Designing a minibinder for formylmethanofuran dehydrogenase subunit C

The target is formylmethanofuran dehydrogenase subunit C from Gammaproteobacteria, possibly a single domain of it.

Target sequence: MSALTFSAKHETAQRVDMSPLVCQLLKELSLADIAAIELQNGKRKIRVDELFDISGEDSQDIIINNSYAKLDFIGKELASGRMTVQGEAGAYFGMG

Starting binder sequence: MSVYELEVEIEDKDFKRDISSLYNALQKKRGYKNTGLEMKANGAILVLDDKVVIAKKKKKGKIATIILRTKDKELFKDVIEFFRGKKIKVKIN

The two are predicted to dock like this:
Amino acid sequence: MSALTFSAKHETAQRVDMSPLVCQLLKELSLADIAAIELQNGKRKIRVDELFDISGEDSQDIIINNSYAKLDFIGKELASGRMTVQGEAGAYFGMG
Amino acid sequence: MSVYELEVEIEDKDFKRDISSLYNALQKKRGYKNTGLEMKANGAILVLDDKVVIAKKKKKGKIATIILRTKDKELFKDVIEFFRGKKIKVKIN
Repeated sequence: MSALTFSAKHETAQRVDMSPLVCQLLKELSLADIAAIELQNGKRKIRVDELFDISGEDSQDIIINNSYAKLDFIGKELASGRMTVQGEAGAYFGMG
Repeated sequence: MSVYELEVEIEDKDFKRDISSLYNALQKKRGYKNTGLEMKANGAILVLDDKVVIAKKKKKGKIATIILRTKDKELFKDVIEFFRGKKIKVKIN
């Protein structure tokens, strides 16, 4: 099975909360369900398929391509599987 | 060739945060162009152009020992500086 891959199509002006895109939360979801997930982007929501091209199928092997520094909370509460970031990542795991 | 190794002790819950912070600090320090971070619950691999840092986590309750290895001497120094800058004791093996 190929890695479930989220390739950013463009950078956003506001920060994006990536925490819904973690292996255990995407388990058993269809690609259509995943595409429809809404991520917090500043004070608004943005659909996953608006921000990313989605390919692959294995939710236990997630890749974030073209990652940039406003993608926060990548891998938050990752409990199993693996997540790979290609590029920059936000520095925040719930930073205060 | 040599493999440089260090150990740090941190709270287990901080593993992903501290590894992510290390990754961000390393990629900005020396102008690497192709970088990646692979993260698992118990380990990570940081790729910085042709250089690699491998991290393994050994959990012991709320504290974890993180073992970091690389073949690159200058990258190893950068990793040491990162943890010492956070006032985390580094054990060099």

Every structure and every effect on binding described here is a computer prediction, not a measurement.

The first candidate combines Asn24Tyr, in the binder's first helix, with Met39Tyr, in its second strand. Asn24 only grazes the target's Ala89 and Gly90, while Met39 rests against target Leu78 and pairs its backbone with Met83. The candidate scores far below the starting design. No reliable bound arrangement emerges, perhaps because the aromatic rings need more room than the interface offers, but the two effects cannot be separated here.

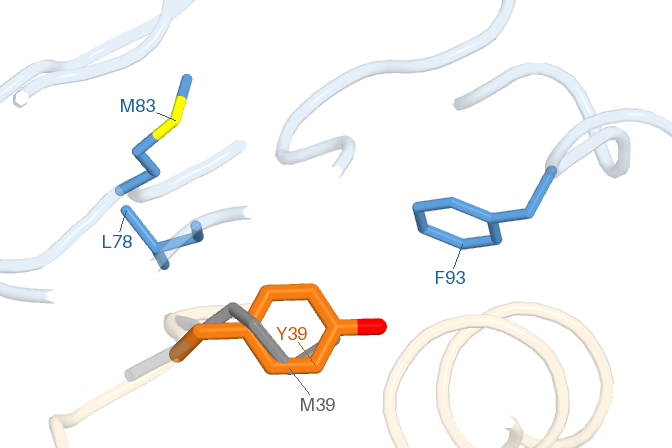
Met39Tyr, laid onto the earlier design's pose near Leu78, Met83 and Phe93, with the old side chain gray, the new one orange and target residues blue. Throughout, dashed lines are the polar contacts of just the one model drawn; the text follows the consensus of the predictions, so the two can differ.

The next candidate carries Asn24Tyr alone, replacing the small amide beside target Ala89 and Gly90. It scores below the starting design, again without a dependable pose. Tyrosine is probably too bulky so close to the target's backbone. The loss is smaller than for the pair, suggesting that Met39Tyr does additional harm.

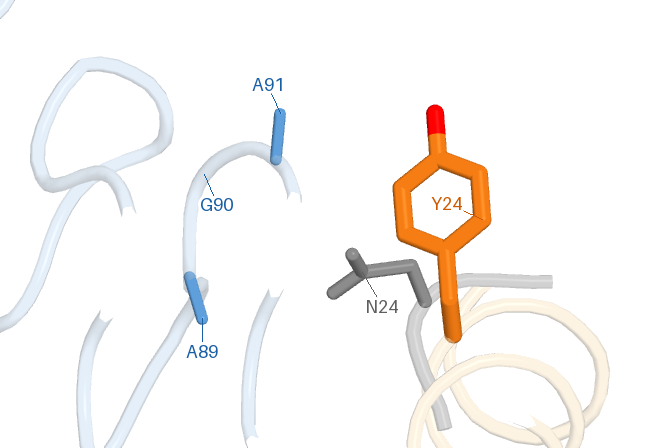
Asn24Tyr beside target Ala89, Gly90 and Ala91.

Arg17Leu and Leu37Pro come together. Arg17, in the helix, brushes target Phe93 and Met95, and Leu37, in the strand, hydrogen bonds backbone to backbone with target Val85. The modelled interface deteriorates sharply, and the binder's placement becomes uncertain. Proline lacks the amide hydrogen used in strand pairing, which makes it a likely cause, although Arg17Leu may contribute.

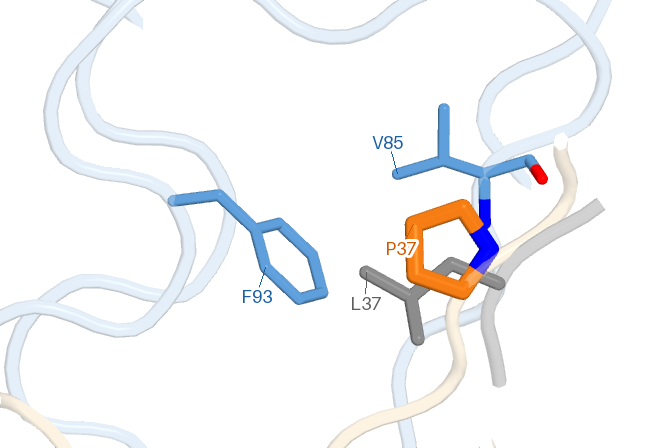
Leu37Pro with target Val85 and Phe93.

Glu38Tyr changes a strand residue that lies against the target's Arg82. This candidate scores far below the starting design and has no trustworthy pose. A large, neutral ring may be a poor substitute for a flexible acid beside arginine.

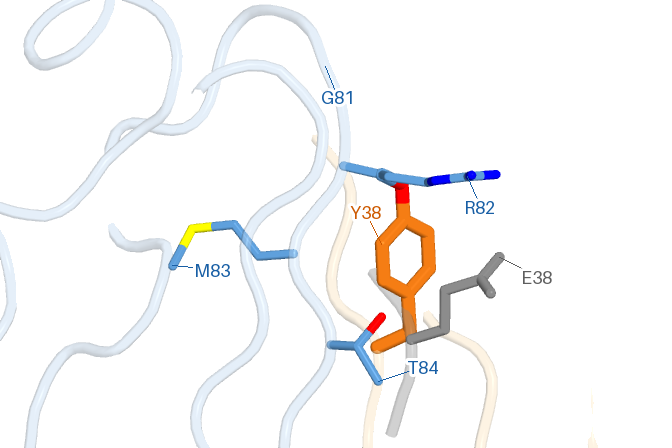
Glu38Tyr near target Arg82, Met83 and Thr84.

Another candidate pairs Arg17Gln with Glu38His, altering both the light touch on target Phe93 and Met95 and the contact with Arg82. The modelled interface deteriorates greatly. With no settled pose to inspect, neither mutation can be singled out.

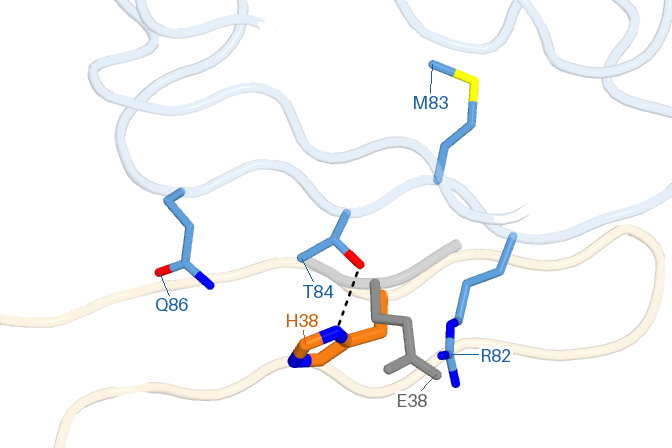
Glu38His near target Arg82, Thr84 and Gln86.

Gly36Ser adds a side chain to a strand position that hardly reaches target Val85 and Gln86. The candidate scores above the starting design and becomes the best design so far, so Ser36 is carried forward. The serine sits against Gln86. It probably helps both by making this contact and by restraining the backbone, since glycine is very flexible and generally a poor strand former.

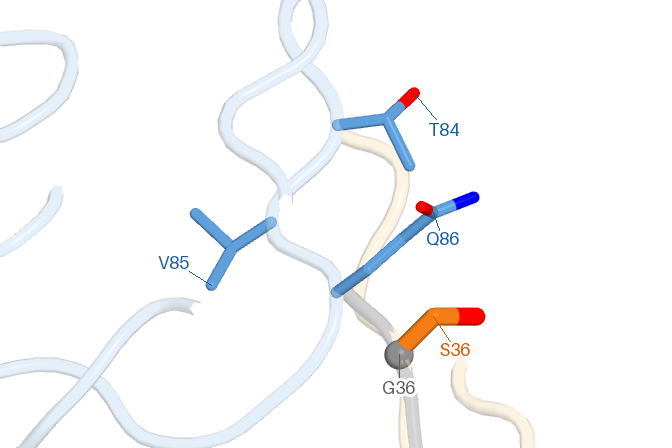
Gly36Ser facing target Thr84, Val85 and Gln86.

Leu37Ala shortens the neighboring residue, which pairs with target Val85 and now also touches Phe93. The candidate scores level with the best design so far, and leucine stays. Alanine keeps both contacts, suggesting that the backbone matters more here than side-chain size. That reading also fits the earlier result with proline.

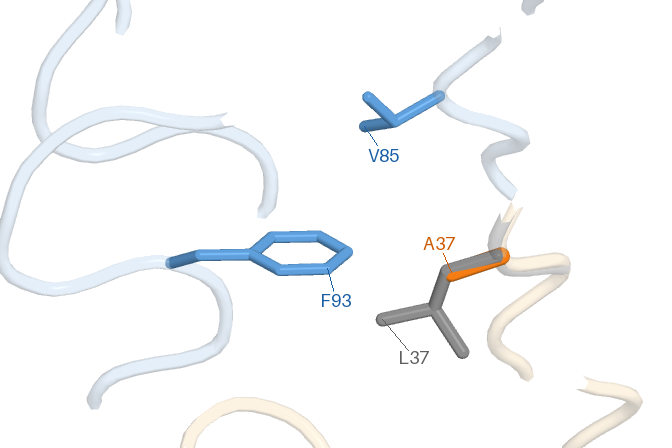
Leu37Ala with target Val85 and Phe93.

Glu38Asp and Lys40Met alter two binder residues that lean on target Arg82, with Lys40 holding a positive charge close to the arginine's own. The candidate scores far below the best design so far. Asp38 touches Thr84 instead of Arg82, while Met40 stays against the arginine. The shorter acid may fail to reach its partner, or the lysine may be more useful than its charge suggests.

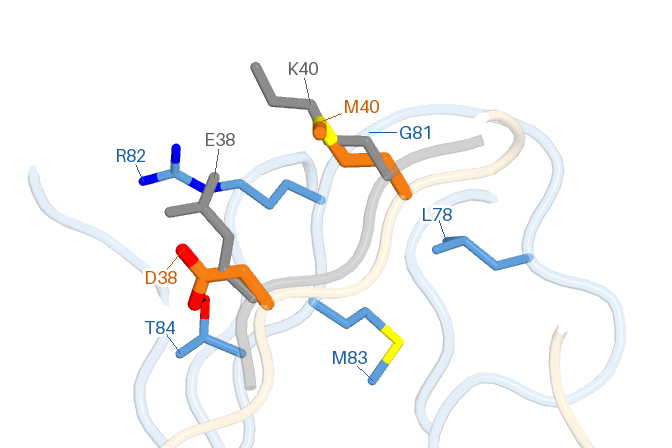
Glu38Asp and Lys40Met around target Arg82 and Thr84.

Glu38His now appears alone, replacing the glutamate against target Arg82 in the design that carries Ser36. The modelled interface is essentially no better or worse, and Glu38 is retained. Histidine lies against target Thr84 and hydrogen bonds to it. Elsewhere, binder Arg17 meets Tyr92, Asn24 bonds to the Ala89 backbone, Met39 touches Ile74, and Lys40's charge is no longer close to Arg82. These changes plausibly offset the lost contact. The result casts suspicion on Arg17Gln in the earlier pair, though that candidate also lacked Ser36.

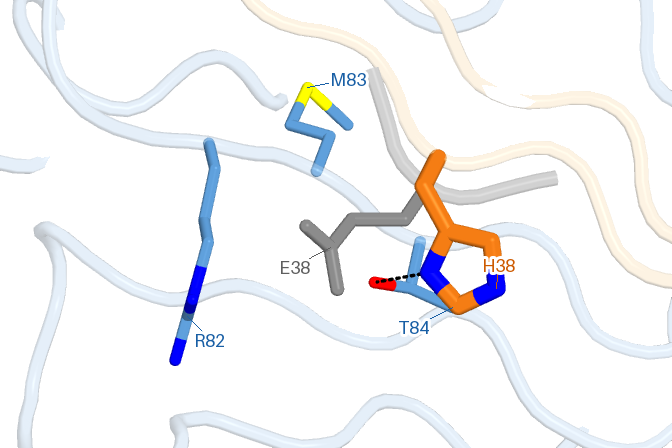
Glu38His alone, with target Arg82, Met83 and Thr84.

Met39Ala trims a strand residue whose steady contact at this stage is its backbone pairing with target Met83. The candidate scores below the best design so far. The pairing survives, Ala39 touches target Phe93 and binder Asn24 bonds to the Ala89 backbone, but binder Lys16 loses contact with Leu78. A methyl group may be too small to support this hydrophobic part of the interface.

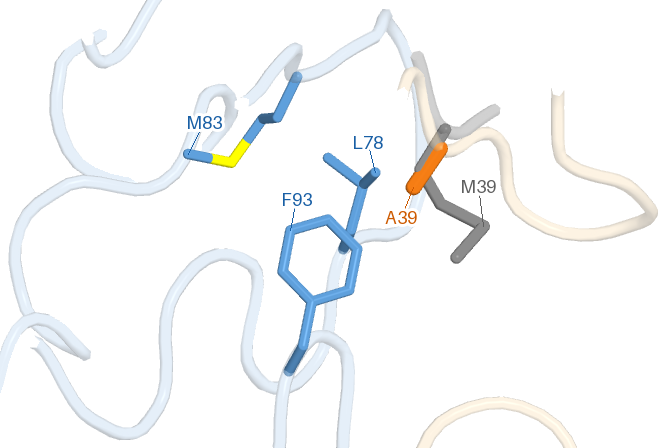
Met39Ala among target Leu78, Met83 and Phe93.

Glu38Gln keeps the shape of the side chain beside target Arg82 but removes its charge. The modelled interface deteriorates. Glutamine touches both Arg82 and Thr84, yet lacks glutamate's charge attraction to the first and histidine's hydrogen bond to the second. The position seems to need a favorable polar interaction with one of them, and contact alone appears insufficient.

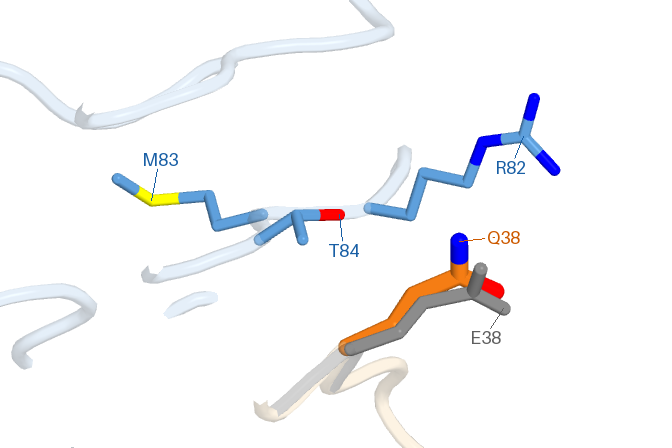
Glu38Gln beside target Arg82 and Thr84.

Met39Leu places a branched hydrophobic side chain on the residue paired with target Met83. This candidate scores far above the best design so far and takes its place. Leu39 keeps the same backbone pairing, and the new contacts arise elsewhere: binder Arg17 meets Tyr92, Asn24 bonds to the Ala89 backbone, and Ala41 reaches Ala79. Leucine, less flexible than methionine and between alanine and tyrosine in size, may seat the helix and strand more snugly. The Arg17 and Asn24 contacts also appear with Glu38His, so they alone do not explain the gain.

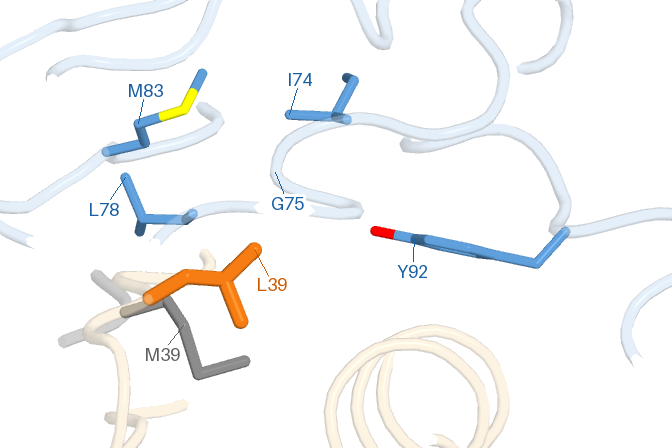
Met39Leu with target Ile74, Leu78, Met83 and Tyr92.

Gln27Arg changes a helix residue that hydrogen bonds to the backbone of target Gly87 and touches Glu88. The candidate scores about even with the best design so far, and Gln27 remains. Arginine forms a salt bridge with Glu88 but gives up the bond to Gly87, apparently trading one polar interaction for another of similar worth.

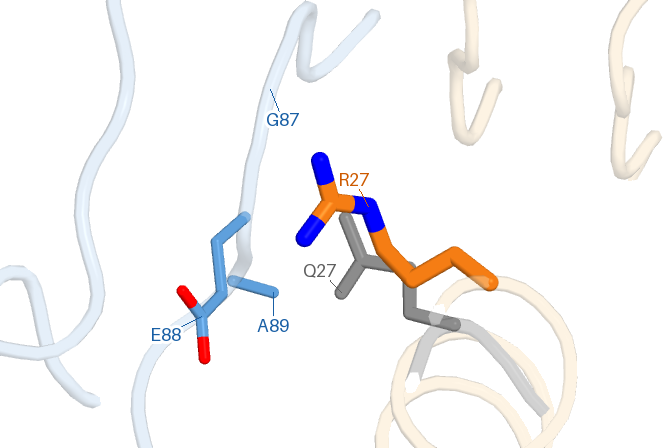
Gln27Arg near target Gly87, Glu88 and Ala89.

Ala41Pro falls in the loop after the strand, where alanine nestles against target Ala79. The modelled interface deteriorates. Proline touches Leu78, Ala79 and Ser80, but binder Lys16 loses a hydrogen bond to the Leu78 backbone. The rigid ring may shift the way this end of the binder sits, at a cost that the wider contact does not repay.

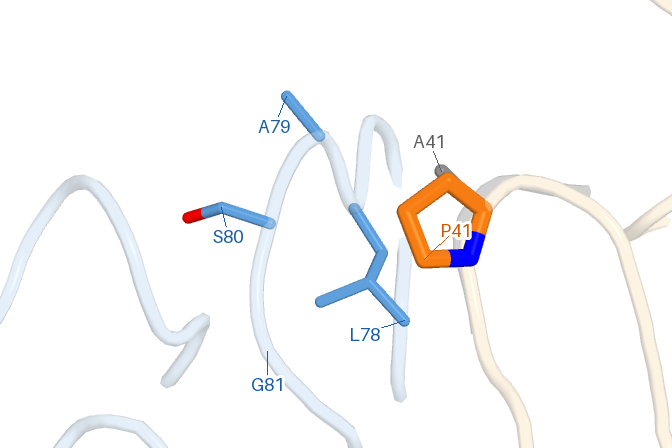
Ala41Pro against target Leu78, Ala79 and Ser80.

Lys40Asn removes the positive charge from the strand residue lying along target Arg82. The candidate scores far below the best design so far. Asn40 still touches the arginine, but the contacts that arrived with Leu39, from binder Arg17, Asn24 and Ala41, all disappear. Relieving a repulsion would ordinarily help, and the local contacts do not explain this loss. Lysine may help hold the strand in position, which would also fit the result for the pair containing Lys40Met.

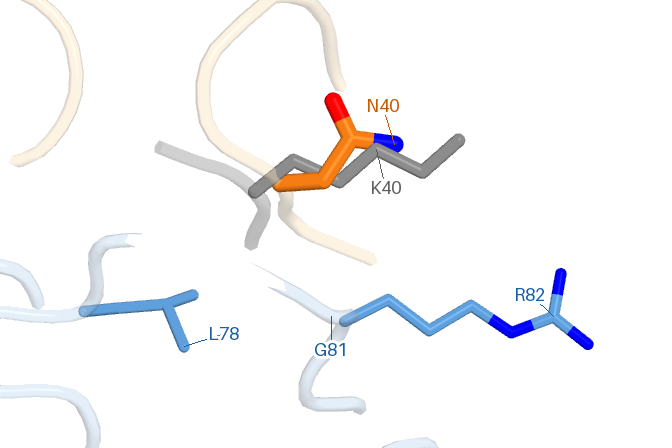
Lys40Asn near target Leu78, Gly81 and Arg82.

Lys16Ile in the helix is combined with Asn42Asp in the loop. Lys16 touches target Leu78 and Tyr92 and hydrogen bonds to the Leu78 backbone, whereas Asn42 has no lasting contact with the target. The modelled interface improves, and both mutations are kept. Ile16 fits against target Gly75 and Tyr92, while Asp42 likewise has no steady partner. A hydrophobic side chain plausibly suits the tyrosine ring, but neither mutation is tested alone, so the credit cannot be divided.

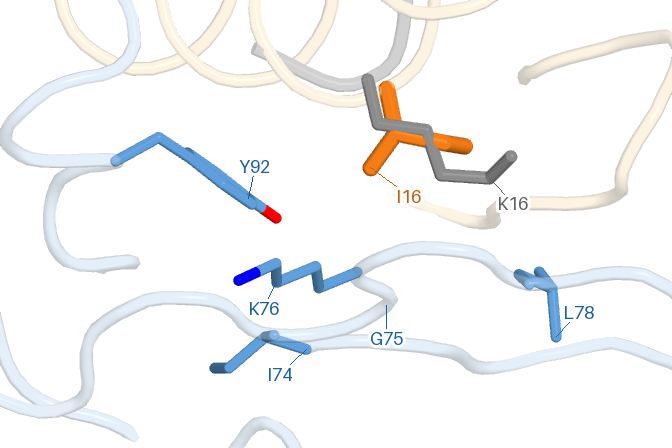
Lys16Ile with target Gly75, Leu78 and Tyr92.

This candidate is the best overall. It carries Lys16Ile, Gly36Ser, Met39Leu and Asn42Asp, scores far above the starting design and has a confidently predicted interface.

Final binder sequence: MSVYELEVEIEDKDFIRDISSLYNALQKKRGYKNTSLELKADGAILVLDDKVVIAKKKKKGKIATIILRTKDKELFKDVIEFFRGKKIKVKIN

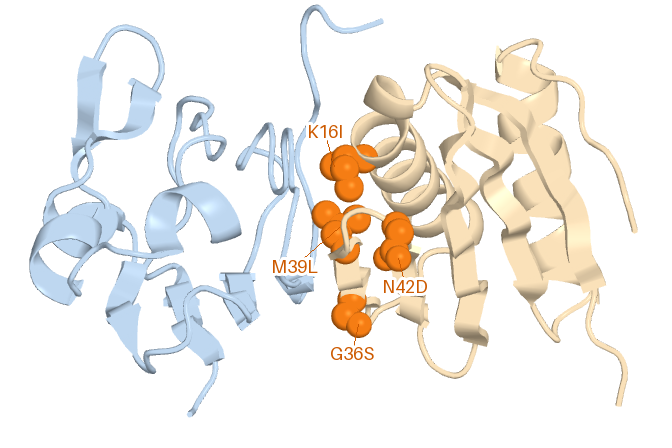
The whole final complex, with the target pale blue, the binder pale orange and the side chains that differ from the start as orange spheres.

The predictions favor a binder that lays a strand along the target's own, with binder Thr35, Leu37 and Leu39 pairing through their backbones with Gly87, Val85 and Met83. On that strand they favor serine at 36 against target Gln86 and a medium-sized hydrophobic leucine at 39, while position 37 accepts leucine or alanine. Glu38, which forms a salt bridge with target Arg82 in the final model, and Lys40 are worth keeping, although histidine is tolerated at 38. A small alanine at 41 suits target Ala79.

The helix supplies the rest of the modelled interface. Binder Ile16, Arg17 and Ser20 gather around target Tyr92, with Ser20 hydrogen bonding to it and Arg17 also reaching Met95. Polar side chains at Tyr23, Asn24 and Gln27 bond to the target's backbone at Gly87, Ala89 and Gly90, and arginine is an acceptable alternative at 27. The predictions argue against tyrosine at 24 or 38, glutamine at 38, alanine at 39, asparagine at 40 and proline at 41. Tyrosine at 39, proline at 37, aspartate at 38, methionine at 40 and replacements for Arg17 also call for caution, though each is seen only alongside another mutation.